Predicted Effects of Antibody Fv Mutations on Binding to an Lrp/AsnC Family Transcriptional Regulator

The target is an Lrp/AsnC family transcriptional regulator from Euryarchaeota archaeon, and the binder is an antibody Fv with a heavy chain (HC) and a light chain (LC). Residues are numbered sequentially along each chain shown.

Target sequence: MLHLTQAFVLINVEKGRVKEVLERLKEVEEVLEVDAVTGAYDIIALVRAPDEEALTRDVLLGKIHNIPGITETSTAIILEV

Starting design: VH: QVQLVQSGAEVKKPGSSVKVSCKASGGSISRMIISWVRQAPGQGLEWMGWIAGYSGRTNYAQKFQGRVIITADESSNTAYMELNSLKSEDTAVYYCAKRGWYYNDSSDSYTLIGESIWGQGTMVTVSS VL: DIVLTQTPLSLPVSLGDQASISCRSSQSLLGYRGESYLHWYLQKPGQSPKLLIYKASNRYSGVPDRFSGSGSGTDFTLKISRVEAEDLGVYFCSQFYNPSLITFGAGTKLELK

Computed backbone of the complex, before any changes:
Amino acid sequence: MLHLTQAFVLINVEKGRVKEVLERLKEVEEVLEVDAVTGAYDIIALVRAPDEEALTRDVLLGKIHNIPGITETSTAIILEV
Amino acid sequence: QVQLVQSGAEVKKPGSSVKVSCKASGGSISRMIISWVRQAPGQGLEWMGWIAGYSGRTNYAQKFQGRVIITADESSNTAYMELNSLKSEDTAVYYCAKRGWYYNDSSDSYTLIGESIWGQGTMVTVSS
Amino acid sequence: DIVLTQTPLSLPVSLGDQASISCRSSQSLLGYRGESYLHWYLQKPGQSPKLLIYKASNRYSGVPDRFSGSGSGTDFTLKISRVEAEDLGVYFCSQFYNPSLITFGAGTKLELK
């Protein structure tokens, strides 16, 4: 059984850029769900990748962090309990 | 409205290569994720791989690793699938398809829905 | 790879019949929110596949309400309450639980008796 690493990526954006960033997140193949939210963050994205290294190196550093308008991210790895 | 239009039917000899094109309209290919899927006569759908137009990153099904090359050209807004070392078993209709999203306006969210837009298909016949 | 097994491979029907098609996954497709990443496509004769149901039970835009999907995790069913001539063709399930390596079931041919 193949075990994928899945995570919530919590994202803050520059004022007025929530919709723009939502659209760019759809271009990331590991992203499955994207929600605009209230509270401490502006966007939550659900991602799934082969492992933690792929998630960090390829998805976060290689793709999500390069989206213009993102000011901050925080990643919560989803634990299988 | 996004549309995918593929190149015309091809007849090839064993051992040769084929390169099928998939031209996008109504959106930029650099903002799409394009899969290639084939279907041999009377058979099911077989996923070959995808390309993320944004990054140029590809992933291939194990069966095609080493024989398939998927590319995208932003200037022509076209994705390509090249299959090398053709055999008679490669006779099939080859489809390109765009990954789709459902937008929920009550919650301002997007969810992945699979391959929502398909090209018309390209018949490739491999015969001696 | 996540393997999808469809049954039956061929389903002969009369117009007006109820039809039921099964898809079983080699591993759970269940997401965090309780939805399953299992989709259904219909390929009519001579046409490209068309998205029918997404995430196991949600009808795509323009799909008639006689189509319904159900199931969760590993076992899924597509039902057609009253088969019409335009429903004939091959039905495929597909998974996007692994968005980097998509797989399809072998297909179920819905055909007239």
């Amino acid at each position: 059984m193949l075990h994928l690493t899945q995570a919530f990526v919590l994202i803050n954006v520059e004022k007025g850029r929530v919709k723009e960033v939502l659209e760019r997140l759809k271009e990331v193949e590991e992203v499955l769900e994207v929600d605009a939210v209230t509270g401490a963050y502006d966007i939550i994205a659900l991602v799934r990748a082969p492992d933690e290294e792929a998630l960090t190196r390829d998805v976060l550093l290689g793709k999500i962090h390069n989206i213009p308008g993102i000011t901050e991210t925080s990643t919560a790895i989803i634990l299988e309990v | 409205q996004v549309q995918l239009v593929q190149s015309g039917a091809e007849v090839k000899k064993p051992g040769s290569s084929v390169k099928v094109s998939c031209k996008a309209s109504g959106g930029s290919i650099s903002r799409m994720i394009i899969s290639w899927v084939r279907q041999a006569p009377g058979q099911g759908l077989e996923w070959m791989g995808w390309i993320a137009g944004y990054s140029g990153r590809t992933n291939y099904a194990q069966k095609f690793q080493g024989r398939v090359i998927i590319t995208a050209d932003e200037s022509s807004n076209t994705a390509y699938m090249e299959l090398n070392s053709l055999k008679s078993e490669d006779t099939a209709v080859y489809y390109c398809a765009k990954r789709g999203w459902y937008y929920n306006d009550s919650s301002d969210s997007y969810t992945l829905i699979g391959e929502s837009i398909w090209g018309q298909g390209t018949m490739v016949t491999v015969s001696s | 790879d996540i393997v999808l097994t469809q049954t039956p491979l061929s389903l002969p029907v009369s117009l007006g019949d109820q039809a039921s098609i099964s898809c079983r996954s080699s591993q759970s497709l269940l997401g965090y929110r309780g939805e399953s990443y299992l989709h259904w496509y219909l390929q009519k004769p001579g046409q490209s596949p068309k998205l029918l149901i997404y995430k196991a039970s949600n009808r795509y835009s323009g799909v008639p309400d006689r189509f319904s999907g159900s199931g969760s995790g590993t076992d899924f069913t597509l039902k057609i309450s009253r088969v019409e001539a335009e429903d004939l063709g091959v039905y495929f399930c597909s998974q996007f639980y692994n968005p980097s390596l998509i797989t399809f079931g072998a297909g179920t041919k819905l055909e007239l008796k």

All structures and outcomes below are computed, and no experiment has yet tested any of them.

1. The first mutant carries Y54S/L112R in the HC, made in the starting design. Tyr54, in CDR-H2, packs against Arg24 and Glu27 of the target. Leu112, in CDR-H3, packs on target Leu32 and pairs with it backbone to backbone. With Y54S/L112R, the hold of the binder on the target is predicted to loosen, so the starting design remains the current lead. The modelled pose shifts: Ser54 now meets target Asn66, while Arg112 forms a salt bridge with Glu14 and contacts Thr71 and the backbone of Pro68. A charged arginine probably fits poorly where leucine met leucine, but the two mutations are not separated here.

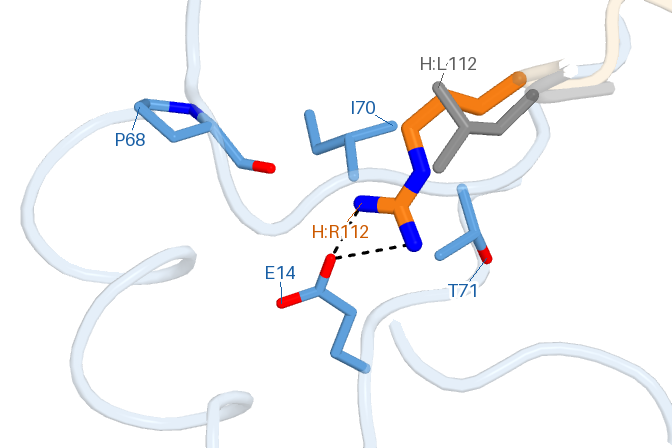
Close-up of HC L112R with the old binder laid onto the new pose, the old side chain in gray, the new one in orange and target residues Glu14, Pro68, Ile70 and Thr71 in blue. Dashes in these pictures mark polar contacts in a single prediction; the text follows the consensus of the predictions, so the two can differ.

2. The next mutation is Y110A in the HC. Tyr110, in CDR-H3, hydrogen-bonds to target Glu23, packs on Glu23 and Lys26, and shares a backbone-backbone hydrogen bond with Val34. With Y110A, the binder may well bind the target far less avidly, according to the prediction, and the lead is kept as it was. The model no longer places residue 110 reliably against the target. Alanine has neither the ring nor the hydroxyl of tyrosine, which is the likely reason.

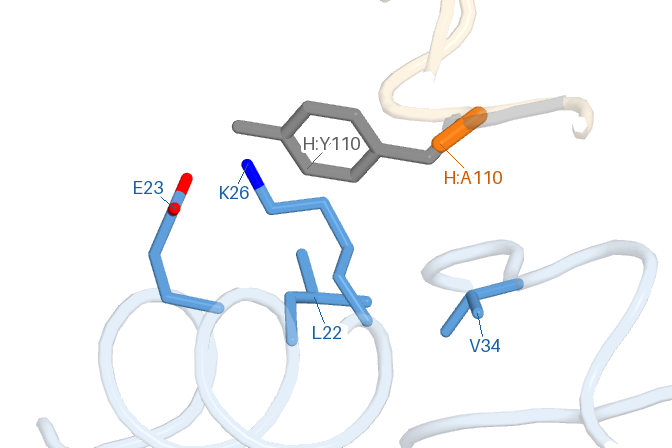
Close-up of HC Y110A, the mutant laid onto the earlier design's pose, with target residues Leu22, Glu23, Lys26 and Val34.

3. R57S changes CDR-H2 of the HC. Arg57 forms a salt bridge with target Asp58, but it also packs on target Lys63, a residue of like charge. Against the target, R57S is predicted to make for a better binder, and the mutation is carried forward in the current lead. Ser57 hydrogen-bonds to target Glu29 and Lys63. Elsewhere, HC Tyr110 now packs on Val34, while HC Trp101 gives up a hydrogen bond to the backbone of Lys26. Relief from the repulsion between arginine and lysine may outweigh the lost salt bridge.

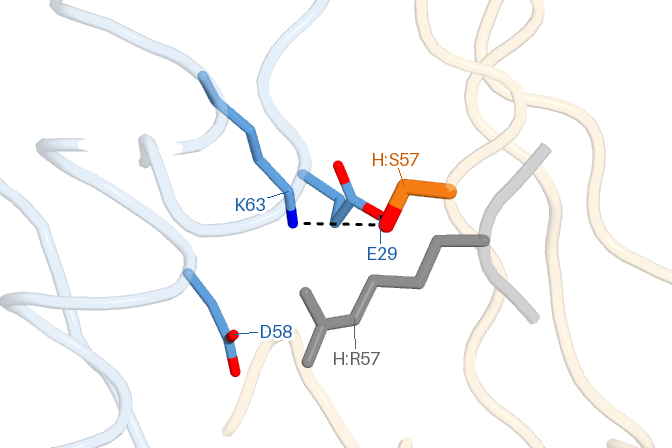
Close-up of HC R57S with target residues Glu29, Asp58 and Lys63.

4. R33L falls in CDR-L1 of the LC, where Arg33 forms a salt bridge with target Asp35. It seems from the predictions that R33L, when placed in the current lead, is strongly unfavorable to binding, and it is dropped. Leu33 makes only marginal contact with target Phe8, Glu33 and Leu46, although LC Ile2 newly packs on target Leu2. The likely reason is that leucine gives up the charge pairing with Asp35 and gains little packing in return.

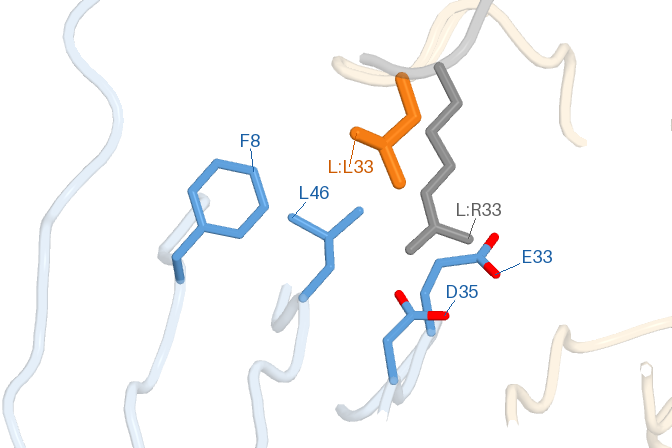
Close-up of LC R33L with target residues Phe8, Glu33, Asp35 and Leu46.

5. Y54S is now made by itself in the HC of the current lead. As before, Tyr54 packs on target Arg24 and Glu27. With Y54S, the hold of the binder on the target is predicted to tighten, and the mutation joins R57S in the current lead. Ser54 keeps its packing on Glu27 and loses that on Arg24. Fewer contacts do not account for a gain, so the cause stays open.

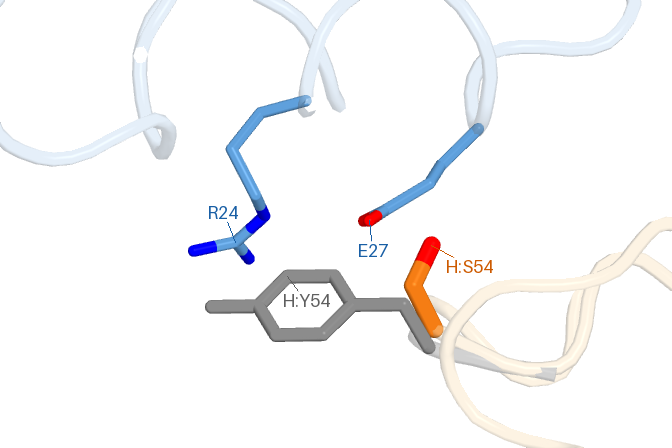
Close-up of HC Y54S with target residues Arg24 and Glu27.

6. S109V alters CDR-H3 of the HC, where Ser109 packs on target Asp35. With S109V, the binder may well bind the target far less avidly, by the model's estimate, and the lead does not change. Val109 still packs on Asp35, but the pose shifts and LC Gln27 loses its contacts with target Met1 and Leu2. Valine is bulkier than serine and nonpolar, so it probably suits the space beside an acidic residue less well.

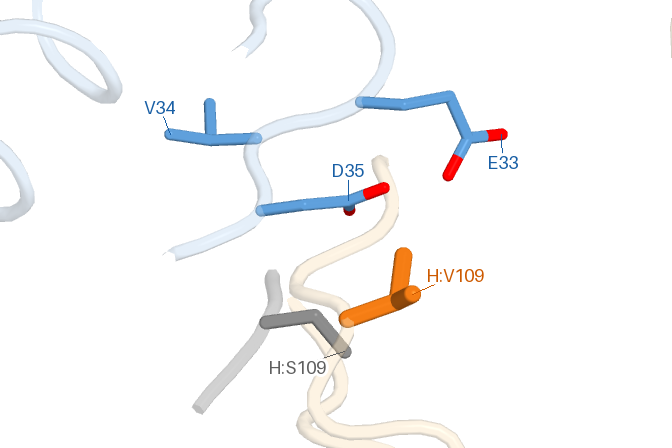
Close-up of HC S109V with target residues Glu33, Val34 and Asp35.

7. R33W returns to CDR-L1 of the LC, replacing the arginine that pairs with target Asp35. Against the target, R33W is predicted to make for a binder that is about unchanged, and Arg33 is retained in the lead. Trp33 loses the salt bridge but packs on target Phe8, and HC Tyr110 gains packing on Leu22. Aromatic contact with Phe8 may make up for the lost charge pair, something the smaller, non-aromatic leucine did not manage.

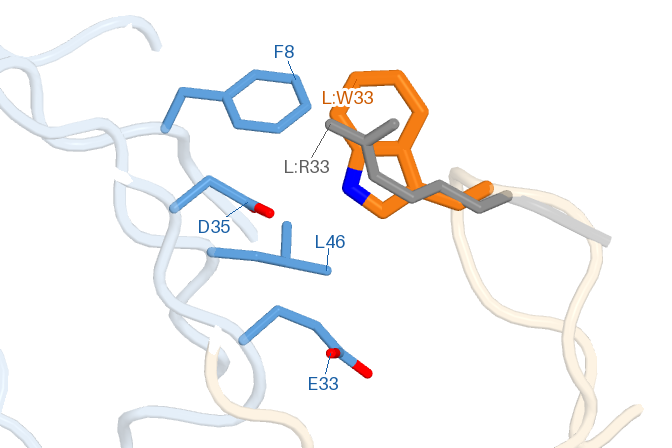
Close-up of LC R33W with target residues Phe8, Glu33, Asp35 and Leu46.

8. Y97P is made in CDR-L3 of the LC. Tyr97 packs on target Leu4 and Arg48, and its backbone hydrogen-bonds to Arg48. It seems, in the model, that Y97P, when placed in the current lead, is strongly unfavorable to binding, and the mutation is not kept. The binder adopts a different pose, in which Pro97 has only a faint contact with target Glu14. Proline has no aromatic ring to replace tyrosine's packing, which probably contributes to the loss.

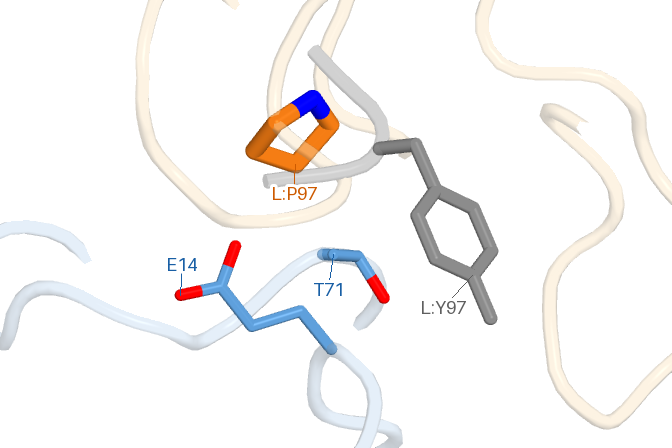
Close-up of LC Y97P, the old binder laid onto the new pose, with target residues Glu14 and Thr71.

9. W101M affects CDR-H3 of the HC, where Trp101 packs on target Lys26, Val31 and Leu32. With W101M, the hold of the binder on the target is predicted to loosen greatly, so Trp101 stays. Met101 keeps only the packing on Lys26. HC Tyr110 gains contact with Leu22, while LC Pro99 loses its contact with Glu30. Methionine is nonpolar too, but it is smaller than tryptophan and probably cannot cover the same surface.

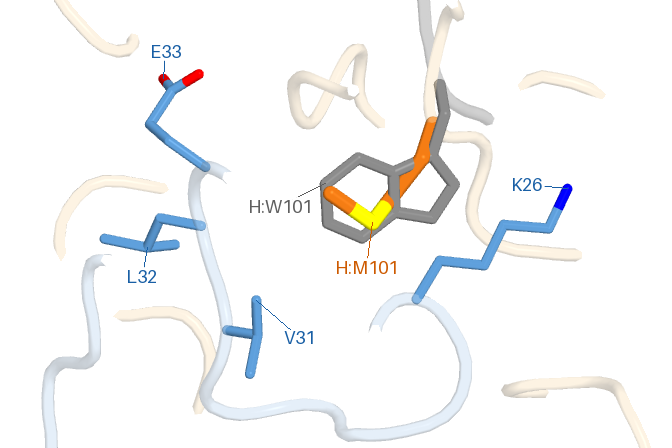
Close-up of HC W101M with target residues Lys26, Val31, Leu32 and Glu33.

10. R99V is another CDR-H3 mutation in the HC. The side chain of Arg99 hydrogen-bonds to the backbone of target Glu29 and also packs on that residue. With R99V, the binder may well bind the target far less avidly, the computation suggests, and Arg99 is retained. No reliable placement emerges for Val99 at the interface. Valine's side chain can neither form that hydrogen bond nor offer a positive charge near Glu29, a plausible reason for the loss.

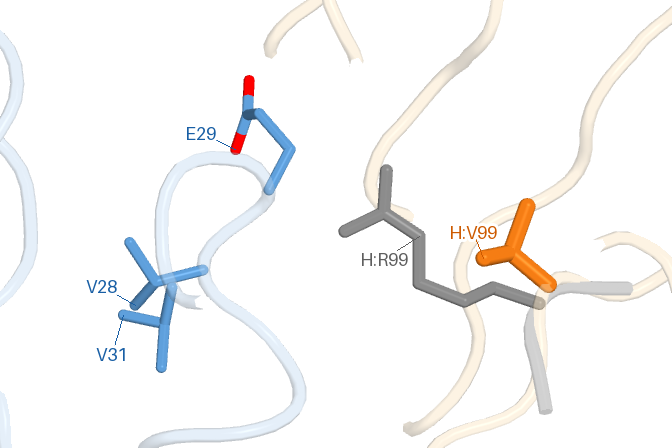
Close-up of HC R99V, the mutant laid onto the earlier design's pose, with target residues Val28, Glu29 and Val31.

11. S109N/L112M changes two CDR-H3 residues of the HC together. Ser109 packs on target Asp35; Leu112 packs on Leu32 and shares a backbone-backbone hydrogen bond with it. Against the target, S109N/L112M is predicted to make for a far worse binder, and neither mutation is carried forward. Asn109 now contacts target Glu72 and Ser74, and Met112 contacts Thr71, while LC Gln27 loses its packing on Leu2. The loop has left its earlier partners, but the contacts do not show which mutation is responsible.

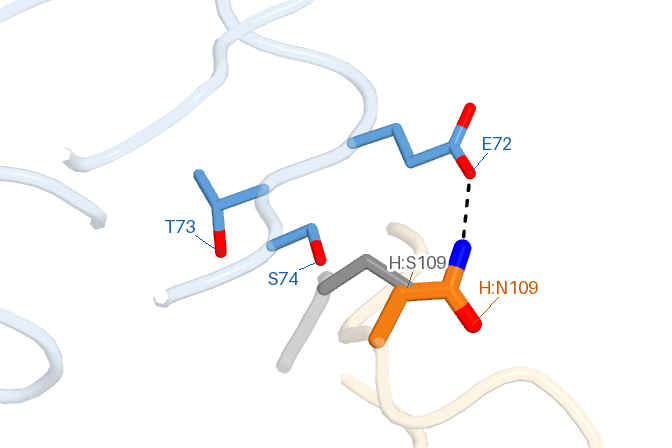
Close-up of HC S109N, the old binder laid onto the new pose, with target residues Glu72, Thr73 and Ser74.

12. W50K is made in CDR-H2 of the HC, where Trp50 packs on target Glu29. It seems from the modelling that W50K, when placed in the current lead, is favorable to binding, and Lys50 enters the lead beside Ser54 and Ser57. Lys50 still packs on Glu29 and adds a salt bridge with it. LC Pro99 gains packing on the same glutamate as HC Arg99 loses its own. The pairing of opposite charges is the likely reason for the gain.

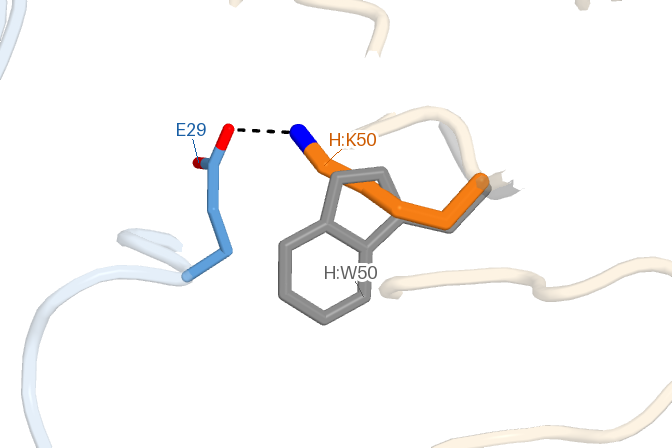
Close-up of HC W50K with target residue Glu29.

13. N98D changes CDR-L3 of the LC, where Asn98 packs on target Leu4. With N98D, the hold of the binder on the target is predicted to be about unchanged, and Asn98 is kept. Asp98 packs on Leu4 just as asparagine did. The two side chains are similar in size, and the nonpolar leucine offers the new charge no partner, which probably explains the small effect.

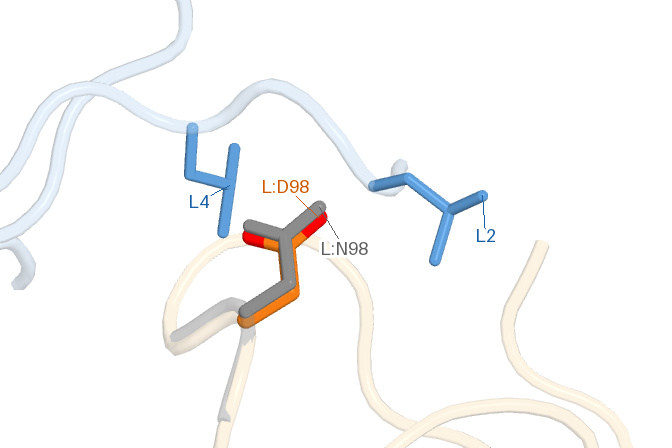
Close-up of LC N98D with target residues Leu2 and Leu4.

14. K50H/Y103D combines a CDR-H2 and a CDR-H3 mutation in the HC. Lys50 packs on target Glu29 and forms a salt bridge with it, while Tyr103 hydrogen-bonds to target Lys19. With K50H/Y103D, the binder may well bind the target more avidly, the model predicts, and both mutations enter the current lead. His50 keeps the packing on Glu29 without the salt bridge. Asp103 forms a salt bridge with Lys26, though it lies near the like-charged Glu23, and HC Ser109 now hydrogen-bonds to Asp35. The new pairing with Lys26 may help, but the pair of mutations is not resolved into separate effects.

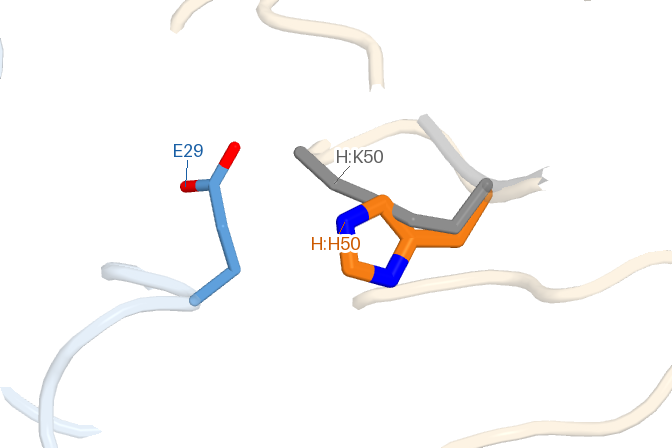
Close-up of HC K50H with target residue Glu29.

15. Y110F removes only the hydroxyl of HC Tyr110. In the lead this residue packs on target Leu22, Lys26 and Val34, hydrogen-bonds to Glu23, and shares a backbone-backbone hydrogen bond with Val34. Against the target, Y110F is predicted to make for a roughly unchanged binder, and Tyr110 stays. Phe110 loses the bond to Glu23, keeps the other contacts and adds packing on Leu25 and Val31. HC Ser109 packs on Asp35 instead of hydrogen-bonding to it. Extra nonpolar packing may offset the lost hydroxyl.

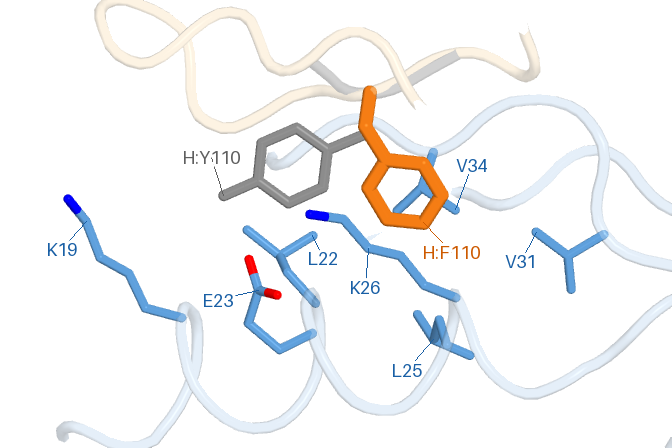
Close-up of HC Y110F with target residues Lys19, Leu22, Glu23, Leu25, Lys26, Val31 and Val34.

16. S54Y/D108T restores the original tyrosine in CDR-H2 and changes CDR-H3, both in the HC. Ser54 packs on and hydrogen-bonds to target Glu27; Asp108 packs on Ala36 and pairs with it backbone to backbone. It seems from the predictions that S54Y/D108T, when placed in the current lead, is roughly inconsequential for binding, and the lead keeps Ser54 and Asp108. Tyr54 contacts Arg24 instead of Glu27, Thr108 retains both contacts with Ala36, and LC Gln27 loses its hydrogen bond to the backbone of Leu2. Small opposing effects could be hidden in the joint result.

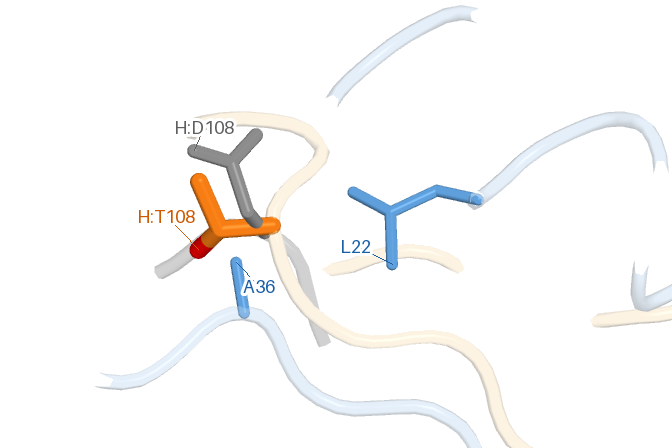
Close-up of HC D108T with target residues Leu22 and Ala36.

17. P99Y is made in CDR-L3 of the LC, where Pro99 packs on target Glu30 and Leu32. With P99Y, the hold of the binder on the target is predicted to loosen greatly, and Pro99 is retained. Tyr99 packs on Glu29, Glu30 and Arg48 but no longer on Leu32. HC Trp101 gains contact with Glu33, LC Glu35 comes close to that like-charged residue, and LC Asn98 loses Leu4. The larger tyrosine probably disturbs the packing around it.

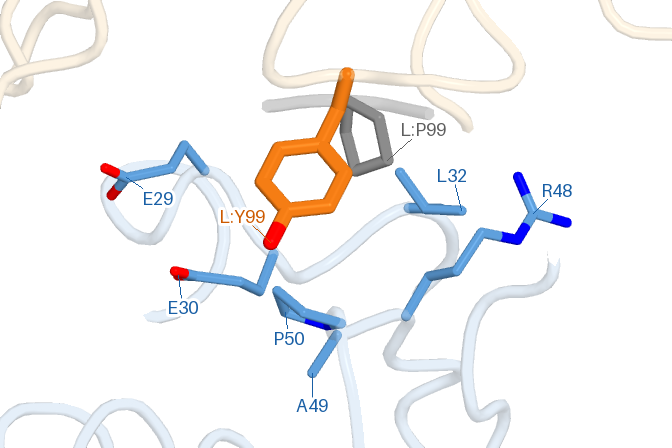
Close-up of LC P99Y with target residues Glu29, Glu30, Leu32, Arg48, Ala49 and Pro50.

The last lead is therefore the overall best: the starting design with W50H/Y54S/R57S/Y103D in the HC and an unchanged LC. It is predicted to bind far better than the starting design.

Final design: VH: QVQLVQSGAEVKKPGSSVKVSCKASGGSISRMIISWVRQAPGQGLEWMGHIAGSSGSTNYAQKFQGRVIITADESSNTAYMELNSLKSEDTAVYYCAKRGWYDNDSSDSYTLIGESIWGQGTMVTVSS VL: DIVLTQTPLSLPVSLGDQASISCRSSQSLLGYRGESYLHWYLQKPGQSPKLLIYKASNRYSGVPDRFSGSGSGTDFTLKISRVEAEDLGVYFCSQFYNPSLITFGAGTKLELK

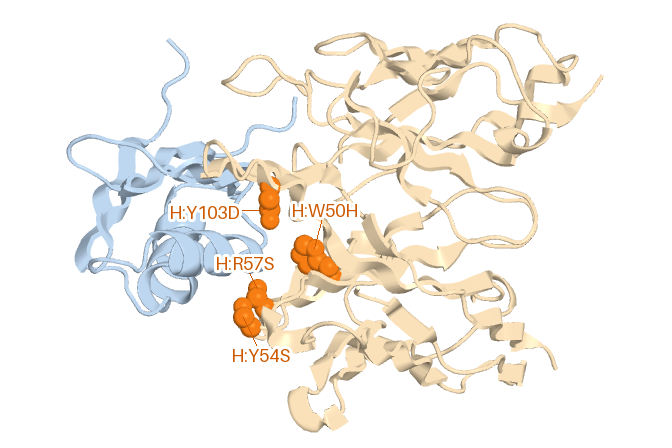
The whole final complex, with the target in pale blue, the binder in pale orange and the side chains that differ from the start as orange spheres.

Taken together, the predictions favor a binder that holds the target's acidic stretch, from Glu27 to Asp35, while filling the nonpolar patches beside it. In CDR-H3 of the HC, position 110 needs an aromatic ring: phenylalanine serves about as well as tyrosine, and alanine does not. Position 101 favors the broad surface of tryptophan over methionine, and position 99 favors arginine, which reaches the backbone of Glu29. Position 109 favors small, polar serine next to Asp35. Leucine looks suitable at 112 against Leu32, although its replacements were only tried alongside other mutations.

In CDR-H2, position 50 faces Glu29. Lysine is favored over tryptophan there, and histidine is also accepted, at least together with Asp103. Serine is favored over arginine at position 57, near Lys63. Serine at 54 helps when introduced alone, but tyrosine costs little when it returns with D108T, so that preference is less certain.

In the LC, position 33 favors either arginine, to pair with Asp35, or tryptophan, to pack on Phe8; leucine does neither well. Position 97 favors tyrosine over proline, against Leu4 and Arg48, whereas position 99 favors compact proline over tyrosine. Position 98 tolerates asparagine or aspartate.

The predictions advise against placing positive charge beside Lys63, trimming the large CDR-H3 side chains at 101 and 110, and adding bulk at HC 109 or LC 99.